The target is the CRISPR type III-B/RAMP module-associated protein Cmr5, from Desulfovibrionaceae.

Target sequence: MLRSQQYSDLVFKEVERLLGRADFSHKRYKSLCRRAGGIFRTVGLIQFMAFIEAKADDDNNDHYKALGEQLRRELHELSLVEDFERDAFLRIVRTSQLPEYMHISRSVLELLQWHKRISEVMIVGEADDHDEGE

Starting nanobody, numbered sequentially along its chain: QVQLVESGGGLVQPGGSLRLSCAASGITGEIIAVGWYRQAPGKQRELVARSFSEKFIRYADSVKGRFTISRDNDKSTVYLQMNSLKPEDTAVYYCNIYYTDSETDRTLQSWGQGTQVTVSS

In silico complex, binder last:
């Protein structure tokens, strides 16, 4: 299995699971996925994950919570982090050595690319651009 | 420029089989999903089958167990094997591919021009 297929399969599984949620704004999630890679490239791994998780603390931001949980699970499935619980995960990222940090960073960027691609295919209609949650 | 060329359509008796092919050229980035849609006269175009990978394939309920989507491992060729064909399967069949542009990583889609499948005695 190609590495890109491994990542796309993980992301497809997560996005398909999300589509089954009735009380969830799939369009806001799609809009976030469209923007997330750009944010990541601008601020880097630590600041990106802290931003996502801080946004996820607001009950109105289920799409941030979903993406944060998805990325943590995906990284755990890839054996890049030993624990995907939110606080443990953030500690792992903050305390990782440079080679490990760079590996996690490359993987998150690739996962975010697949989240954008798959959400654009699977979530019908225009993304909700009213979400100002940078 | 991306081009999708379908082939393999035709006239077949009920219970018969056809294999559709879709040859894609010009894709520079990643293929995200491949699929087949169909449109009967006076009806909306509907999804028949879509594949994200060998593990994640989805079929319309009306074709489950009769149709199989596949693709070459090394090529941008998509197949639809259609068995146990019924008159209700009569439609123009369209290949659809979601892919990325390698320079911009934008998500794009392309459609073939369609191939006619007619199931009639």
């Amino acid at each position: 299995m190609l590495r890109s297929q491994q990542y796309s399969d993980l992301v497809f599984k997560e996005v398909e699971r999300l589509l089954g949620r009735a009380d969830f704004s799939h369009k806001r999630y799609k809009s976030l996925c469209r923007r997330a890679g750009g944010i990541f490239r601008t601020v880097g791994l630590i600041q990106f994950m802290a931003f996502i998780e801080a946004k996820a603390d607001d009950d109105n931001n289920d799409h941030y919570k979903a993406l944060g949980e998805q990325l943590r699970r995906e990284l755990h499935e890839l054996s890049l982090v030993e624990d995907f619980e939110r606080d443990a995960f953030l500690r792992i990222v903050r305390t990782s050595q440079l080679p490990e940090y760079m590996h996690i960073s490359r993987s998150v960027l690739e996962l975010l690319q697949w989240h954008k691609r798959i959400s654009e295919v699977m979530i019908v209609g225009e993304a909700d651009d009213h979400d100002e949650g940078e | 420029q991306v081009q999708l060329v379908e082939s393999g359509g035709g006239l077949v008796q009920p219970g018969g089989s056809l294999r559709l092919s879709c040859a894609a050229s010009g894709i520079t980035g990643e293929i995200i999903a491949v699929g087949w849609y169909r449109q009967a006269p006076g009806k909306q175009r509907e999804l028949v089958a879509r594949s994200f990978s060998e593990k994640f394939i989805r079929y319309a309920d009306s074709v489950k167990g009769r149709f199989t989507i596949s693709r070459d491992n090394d090529k941008s060729t998509v197949y639809l094997q259609m068995n146990s064909l019924k008159p209700e399967d009569t439609a123009v069949y369209y290949c659809n591919i979601y892919y990325t542009d390698s320079e911009t990583d934008r998500t794009l889609q392309s459609w073939g021009q369609g191939t006619q499948v007619t199931v009639s005695s």

All structures and binding effects here come from computation, not from measurement.

Q: The starting nanobody is the first template, the best design so far, on which each candidate is built and against which it is judged. Its S53, in CDR2, hydrogen-bonds to target D9. What does S53Y do?

A: The candidate ranks far worse, and the model cannot place it reliably. A bulky ring probably does not fit where serine's small hydroxyl meets the aspartate.

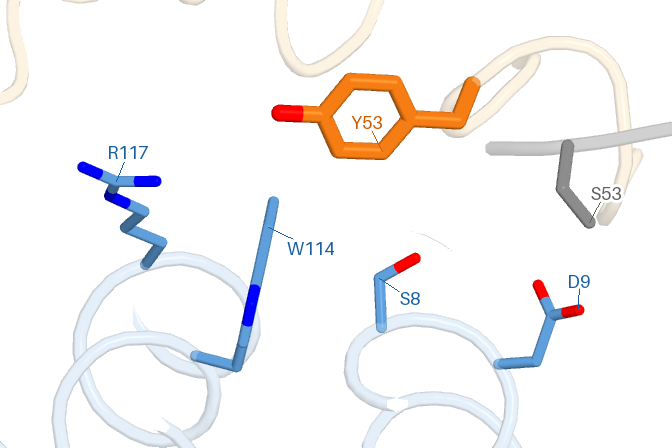
S53Y, with the old side chain in gray, the new one in orange, and target S8, D9, W114 and R117 in blue. Dashes in these pictures mark polar contacts in a single prediction; some don't hold up in repeat predictions, and the text doesn't count them.

Q: Binder K55, also in CDR2, only grazes target M1 and D9. How does K55R fare?

A: It is predicted to diminish binding sharply. No dependable pose emerges, and lysine's faint contacts do not explain why an edit that keeps the charge costs so much.

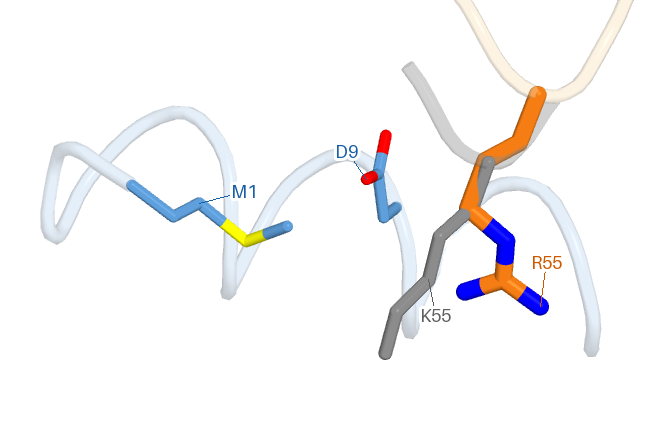
K55R beside target M1 and D9.

Q: What if S53P puts a proline in place of the serine that bonds to target D9?

A: By the model, this candidate is much less likely to bind, and its placement is uncertain. Proline has no hydroxyl and restricts the backbone. Together with S53Y, this suggests that the site needs a small hydrogen-bond donor.

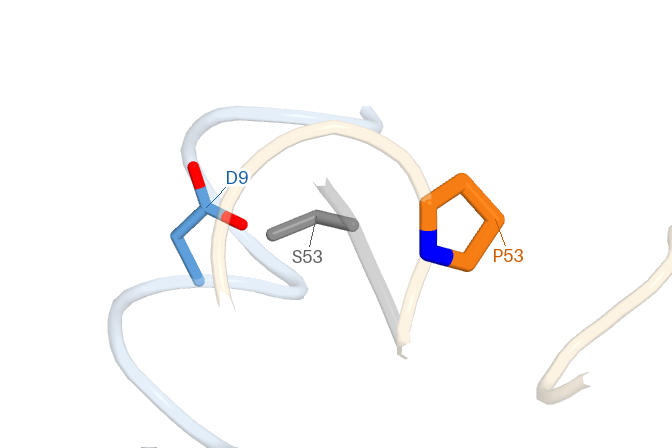
S53P beside target D9.

Q: K55L removes the charge from the lysine that brushes target M1 and D9. What follows?

A: The candidate ranks about the same, so the template keeps K55. Leucine brushes the same residues, and a positive charge seems unnecessary here.

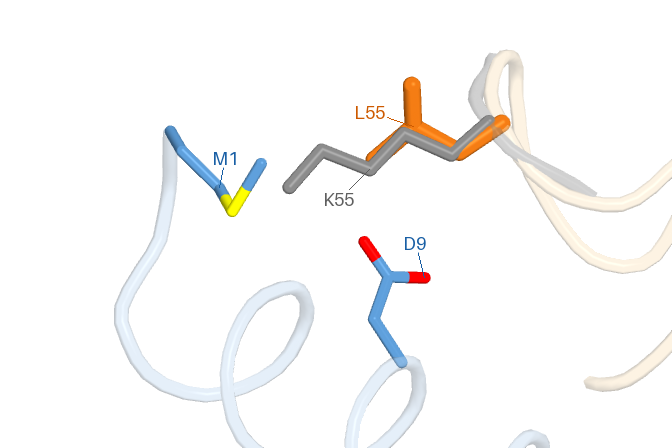
K55L with target M1 and D9.

Q: R58 in CDR2 lies against target F12 and forms a salt bridge with E16, while Y98 in CDR3 rests on target V121. What comes of R58K with Y98F?

A: The pair underperforms in silico. F98 still meets V121, but K58 has no lasting contact with the target. Lysine may lack the reach and flat, charged tip that let arginine serve both partners, though the edits are not tested separately.

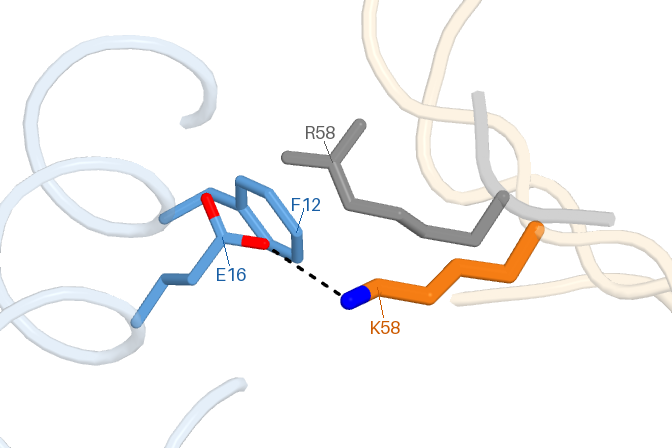
R58K near target F12 and E16.

Q: In CDR1, E30 touches target W114 and R117, and I32 touches target R117 and V121. How do E30D and I32Y do together?

A: They rank far worse, leaving no trustworthy pose to inspect. The shorter acid might lose packing, or the tyrosine might crowd the target helix.

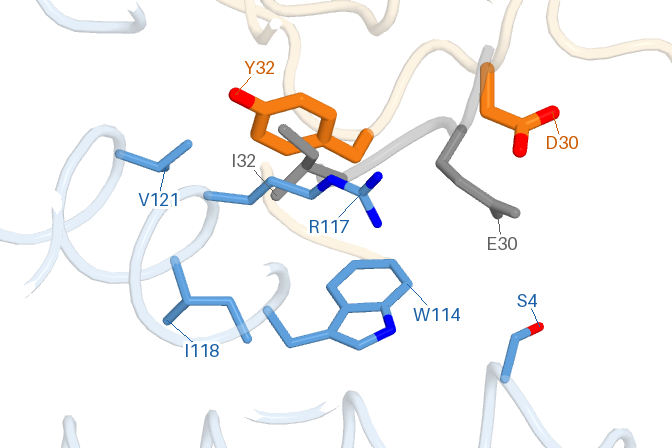
I32Y and E30D among target W114, R117, I118 and V121.

Q: F52 in CDR2 sits against target F12, V121 and M122, whereas S102 in CDR3 has no consistent partner. What is the effect of F52L plus S102E?

A: Predicted binding drops steeply, and the model finds no convincing arrangement. Taking an aromatic ring off a hydrophobic patch is a plausible cause, but the added charge could also matter.

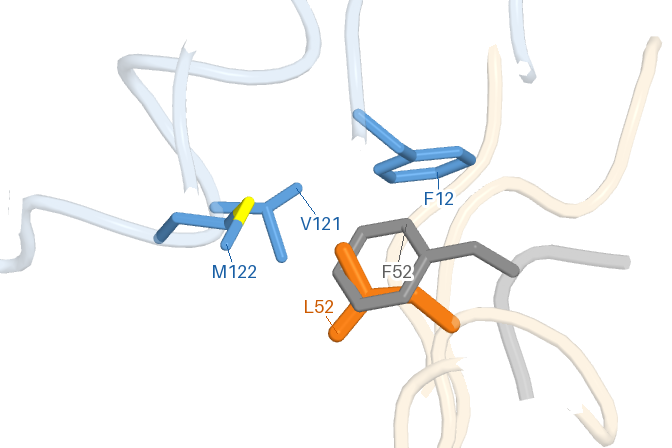
F52L facing target F12, V121 and M122.

Q: R50 in CDR2 skims target V121, and T107 in CDR3 both hydrogen-bonds to and leans on target E120. What about R50Y with T107N?

A: This candidate badly underperforms in silico and cannot be positioned with confidence. Asparagine may not reproduce threonine's fit against the glutamate, or the new ring may be hard to accommodate.

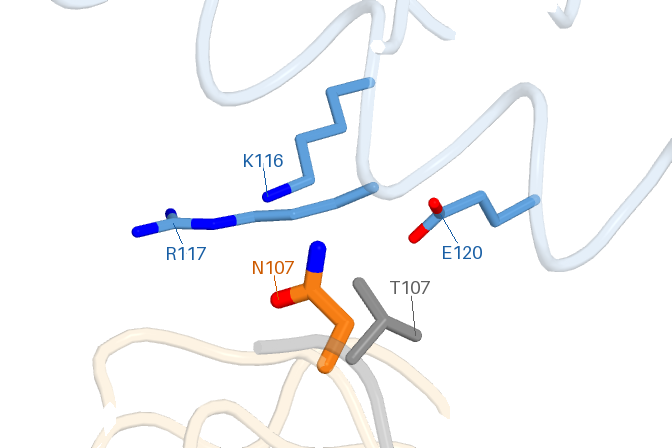
T107N, with the variant laid onto the earlier design's pose, near target K116, R117 and E120.

Q: F52Y adds a hydroxyl to the ring on target F12, V121 and M122, and K55W enlarges the residue grazing target M1 and D9. Where does this pair land?

A: It ranks worse. Y52 keeps its partners and W55 settles against D9, but binder E30 loses its packing with target R117, as does binder R58 with target F12. The added bulk may nudge the interface out of alignment.

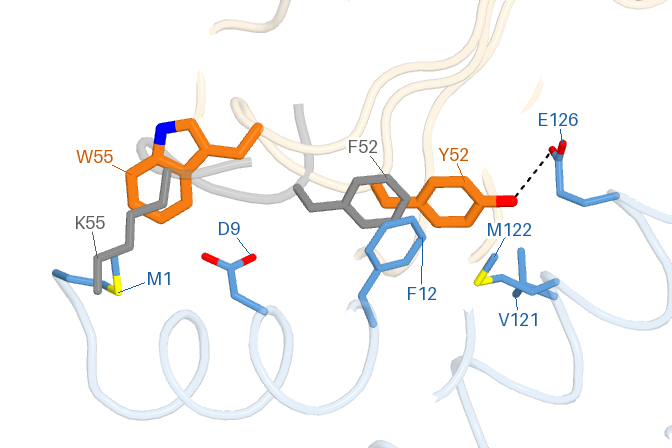
F52Y and K55W with target M1, D9, F12, V121 and M122.

Q: E30 in CDR1 lies against target W114 and R117. What happens when E30I makes it nonpolar?

A: The edit is predicted to boost binding greatly, and this candidate becomes the template. I30 makes only glancing contact with W114 and R117, while binder F56 gains contact with target K13. These contacts hardly explain so large a gain. Perhaps glutamate was costly to strip of water beside the tryptophan, or isoleucine helps the loop settle.

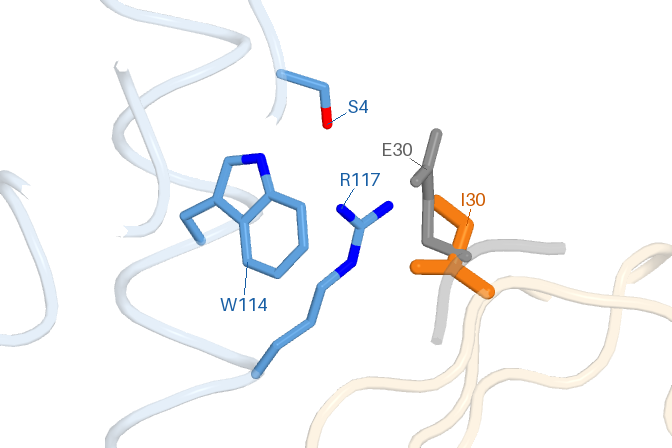
E30I near target S4, W114 and R117.

Q: In the template carrying I30, R50 presses on target V121, and T100 in CDR3 on target R117. What do R50G and T100D bring?

A: The candidate ranks far worse. It docks differently, with G50 just reaching target T42, and D100 forming a salt bridge with the target's own K55 while hydrogen-bonding to and lying against target Y64. Either edit may have undermined the original fit, and new polar bonds elsewhere need not mean a better design.

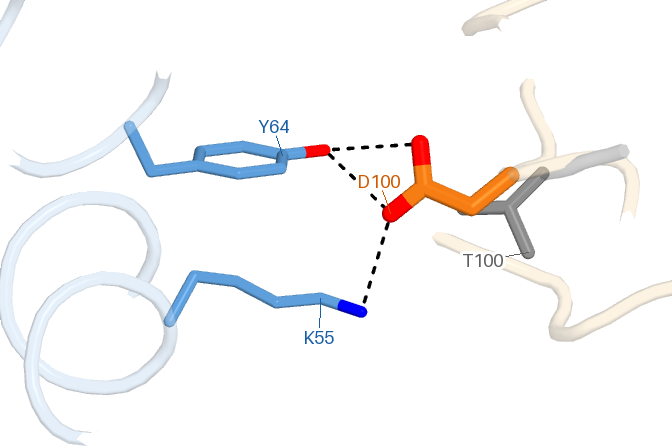
T100D, with the old binder laid onto the new pose, beside target K55 and Y64.

Q: F56 in CDR2 covers target D9, F12 and K13. How does the larger ring of F56W compare?

A: It is less likely to bind, by the model. W56 retains those neighbors and even adds a hydrogen bond to D9, so the contacts do not account for the loss.

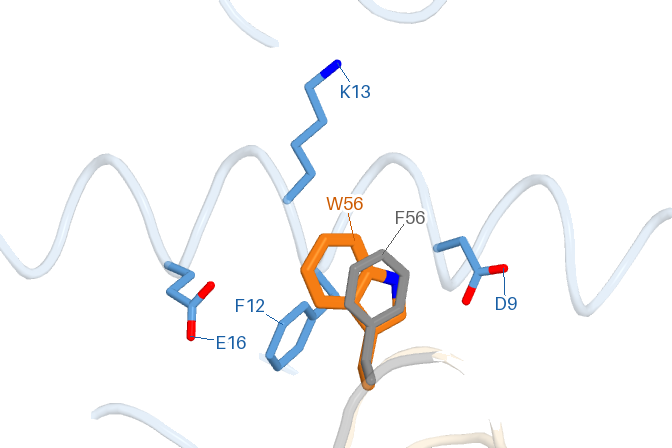
F56W against target D9, F12, K13 and E16.

Q: Binder R50 contacts target V121, and D105 in CDR3 forms a salt bridge with target R117. What results from R50M and D105W?

A: They are predicted to diminish binding severely. M50 scarcely reaches V121, and W105 trades the salt bridge for a backbone hydrogen bond with target K116. Losing the charge pair is a likely contributor, although every candidate that replaces R50 also fares poorly.

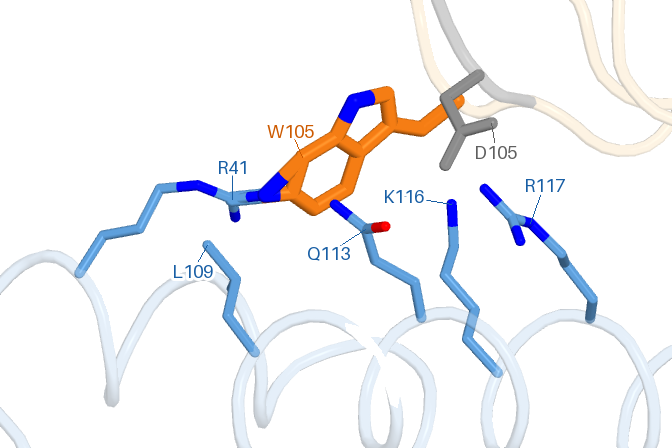
D105W near target Q113, K116 and R117.

Q: R58S shortens the arginine that engages target F12 and E16, and Q109G removes a CDR3 side chain with no regular target contact. How does the candidate rank?

A: It ranks worse. Neither new residue holds on to the target, and binder R50 loses its packing against V121. As with R58K, the missing salt bridge is a reasonable suspect.

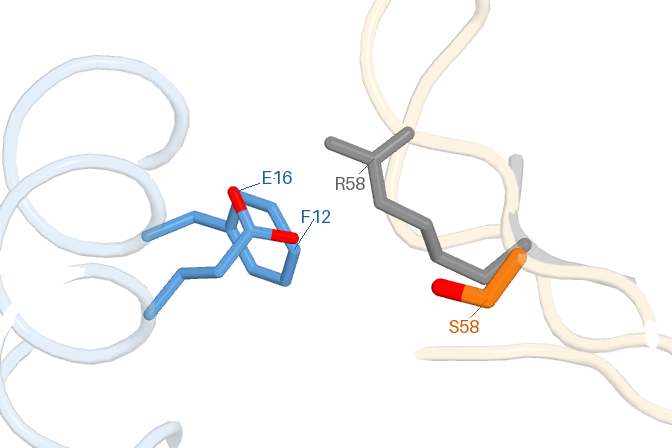
R58S with target F12 and E16.

Q: Binder F56 lies across target D9, F12 and K13, and T100 meets target R117. What if F56S removes a ring while T100Y adds one?

A: The model finds this candidate far less likely to bind. The nanobody shifts to another pose, where S56 has no stable partner and Y100 rests on target V124. F56 may be an anchor, though crowding by the tyrosine could also drive the move.

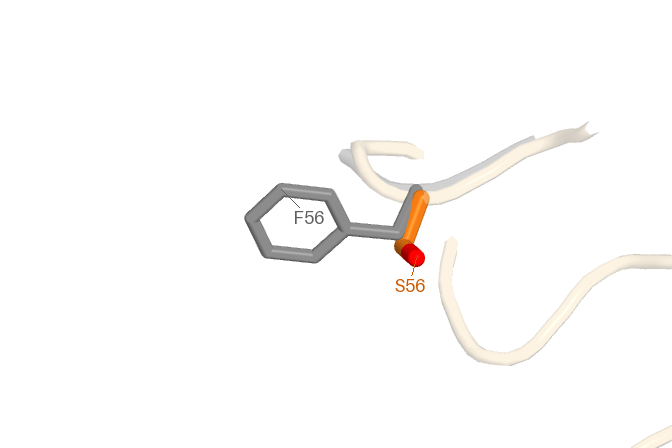
F56S, with the old binder laid onto the new pose and no target residue close enough to draw.

Q: R58Y replaces the arginine on target F12 and E16 with a neutral aromatic residue. What is the result?

A: It underperforms the template in silico. Y58 touches and hydrogen-bonds to E16, but the salt bridge and F12 contact are gone, and binder F56 loses target K13. This lone edit supports the idea that arginine's combination of charge and shape matters here.

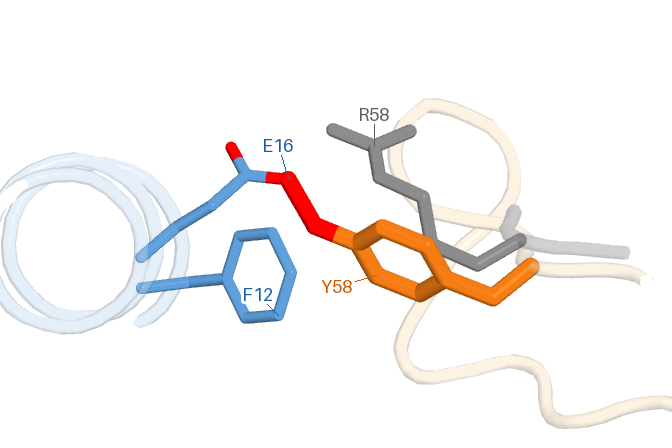
R58Y beside target F12 and E16.

Q: In CDR1, I30 lightly touches target W114 and R117, and A33 just reaches target V121. What do I30L and A33L do?

A: The pair ranks better, and both edits enter the template. L30 now nestles against W114 and L33 against V121. Binder F52 gains target S8 but gives up V121 and M122, and binder R50 also leaves V121. The leucines seem to cover this hydrophobic surface more fully, though neither can be credited alone.

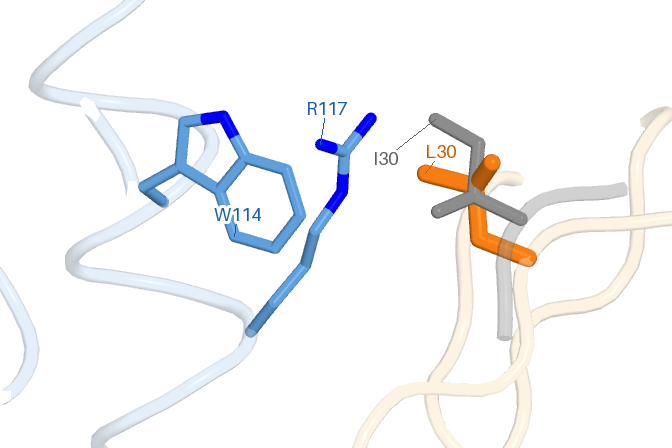
I30L beside target W114 and R117.

Q: Binder L33 now sits against target V121. How does the shorter, beta-branched side chain of L33V perform?

A: It is predicted to diminish binding, so L33 stays. V33 still contacts V121, which leaves the difference unexplained, but leucine's longer reach may give a snugger fit.

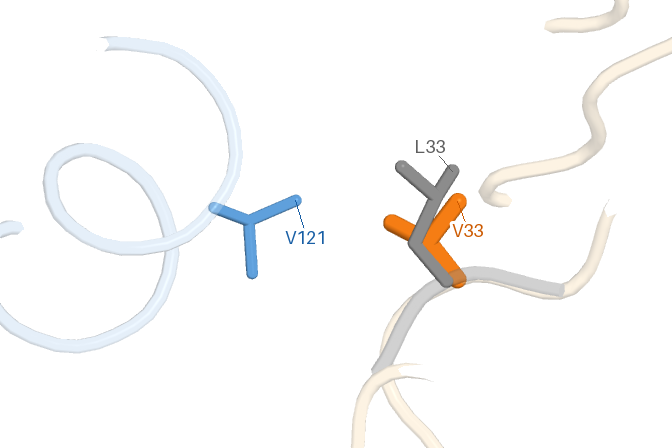
L33V next to target V121.

The best design overall carries E30L and A33L relative to the starting nanobody. It ranks far better than the start, and its interface is predicted with confidence.

Final sequence: QVQLVESGGGLVQPGGSLRLSCAASGITGLIILVGWYRQAPGKQRELVARSFSEKFIRYADSVKGRFTISRDNDKSTVYLQMNSLKPEDTAVYYCNIYYTDSETDRTLQSWGQGTQVTVSS

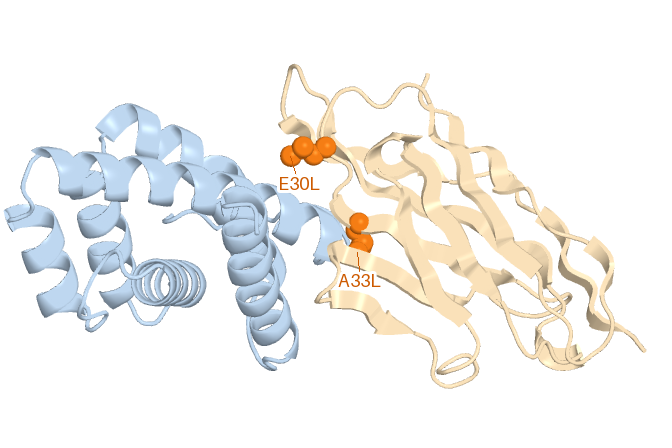
The whole final complex, with the target in pale blue, the binder in pale orange and the side chains that differ from the start as orange spheres.

The predictions favor a binder with aliphatic side chains in CDR1: L30 on target W114, I32 across target W114, R117 and V121, and L33 on target V121. Replacing the acid at binder position 30 with a nonpolar residue gives the clearest gain, and leucine is preferred to valine at 33. Aromatic rings extend this surface, with binder F52 on target S8, F12 and I118, F56 on target D9, F12 and K13, and Y98 on target V121.

Around that patch, the model favors a well-matched partner for the target's charged groups. Small hydroxyl residues, binder S53 and T107, bond to target D9 and E120 respectively. Binder R50 and R58 both form salt bridges with target E16 in the final complex. Binder D105 pairs with target R117 and makes a backbone hydrogen bond with target K116, while binder T100 lies against the same arginine.

The predictions argue against tyrosine or proline at binder position 53, arginine at 55, tryptophan at 56 and giving up R58. Edits at 32, 50, 52, 98, 100, 105 and 107 are tried only in pairs, so the case for keeping each is less certain. Neither a conservative-looking edit nor an extra hydrogen bond is a safe guide to predicted binding on this target.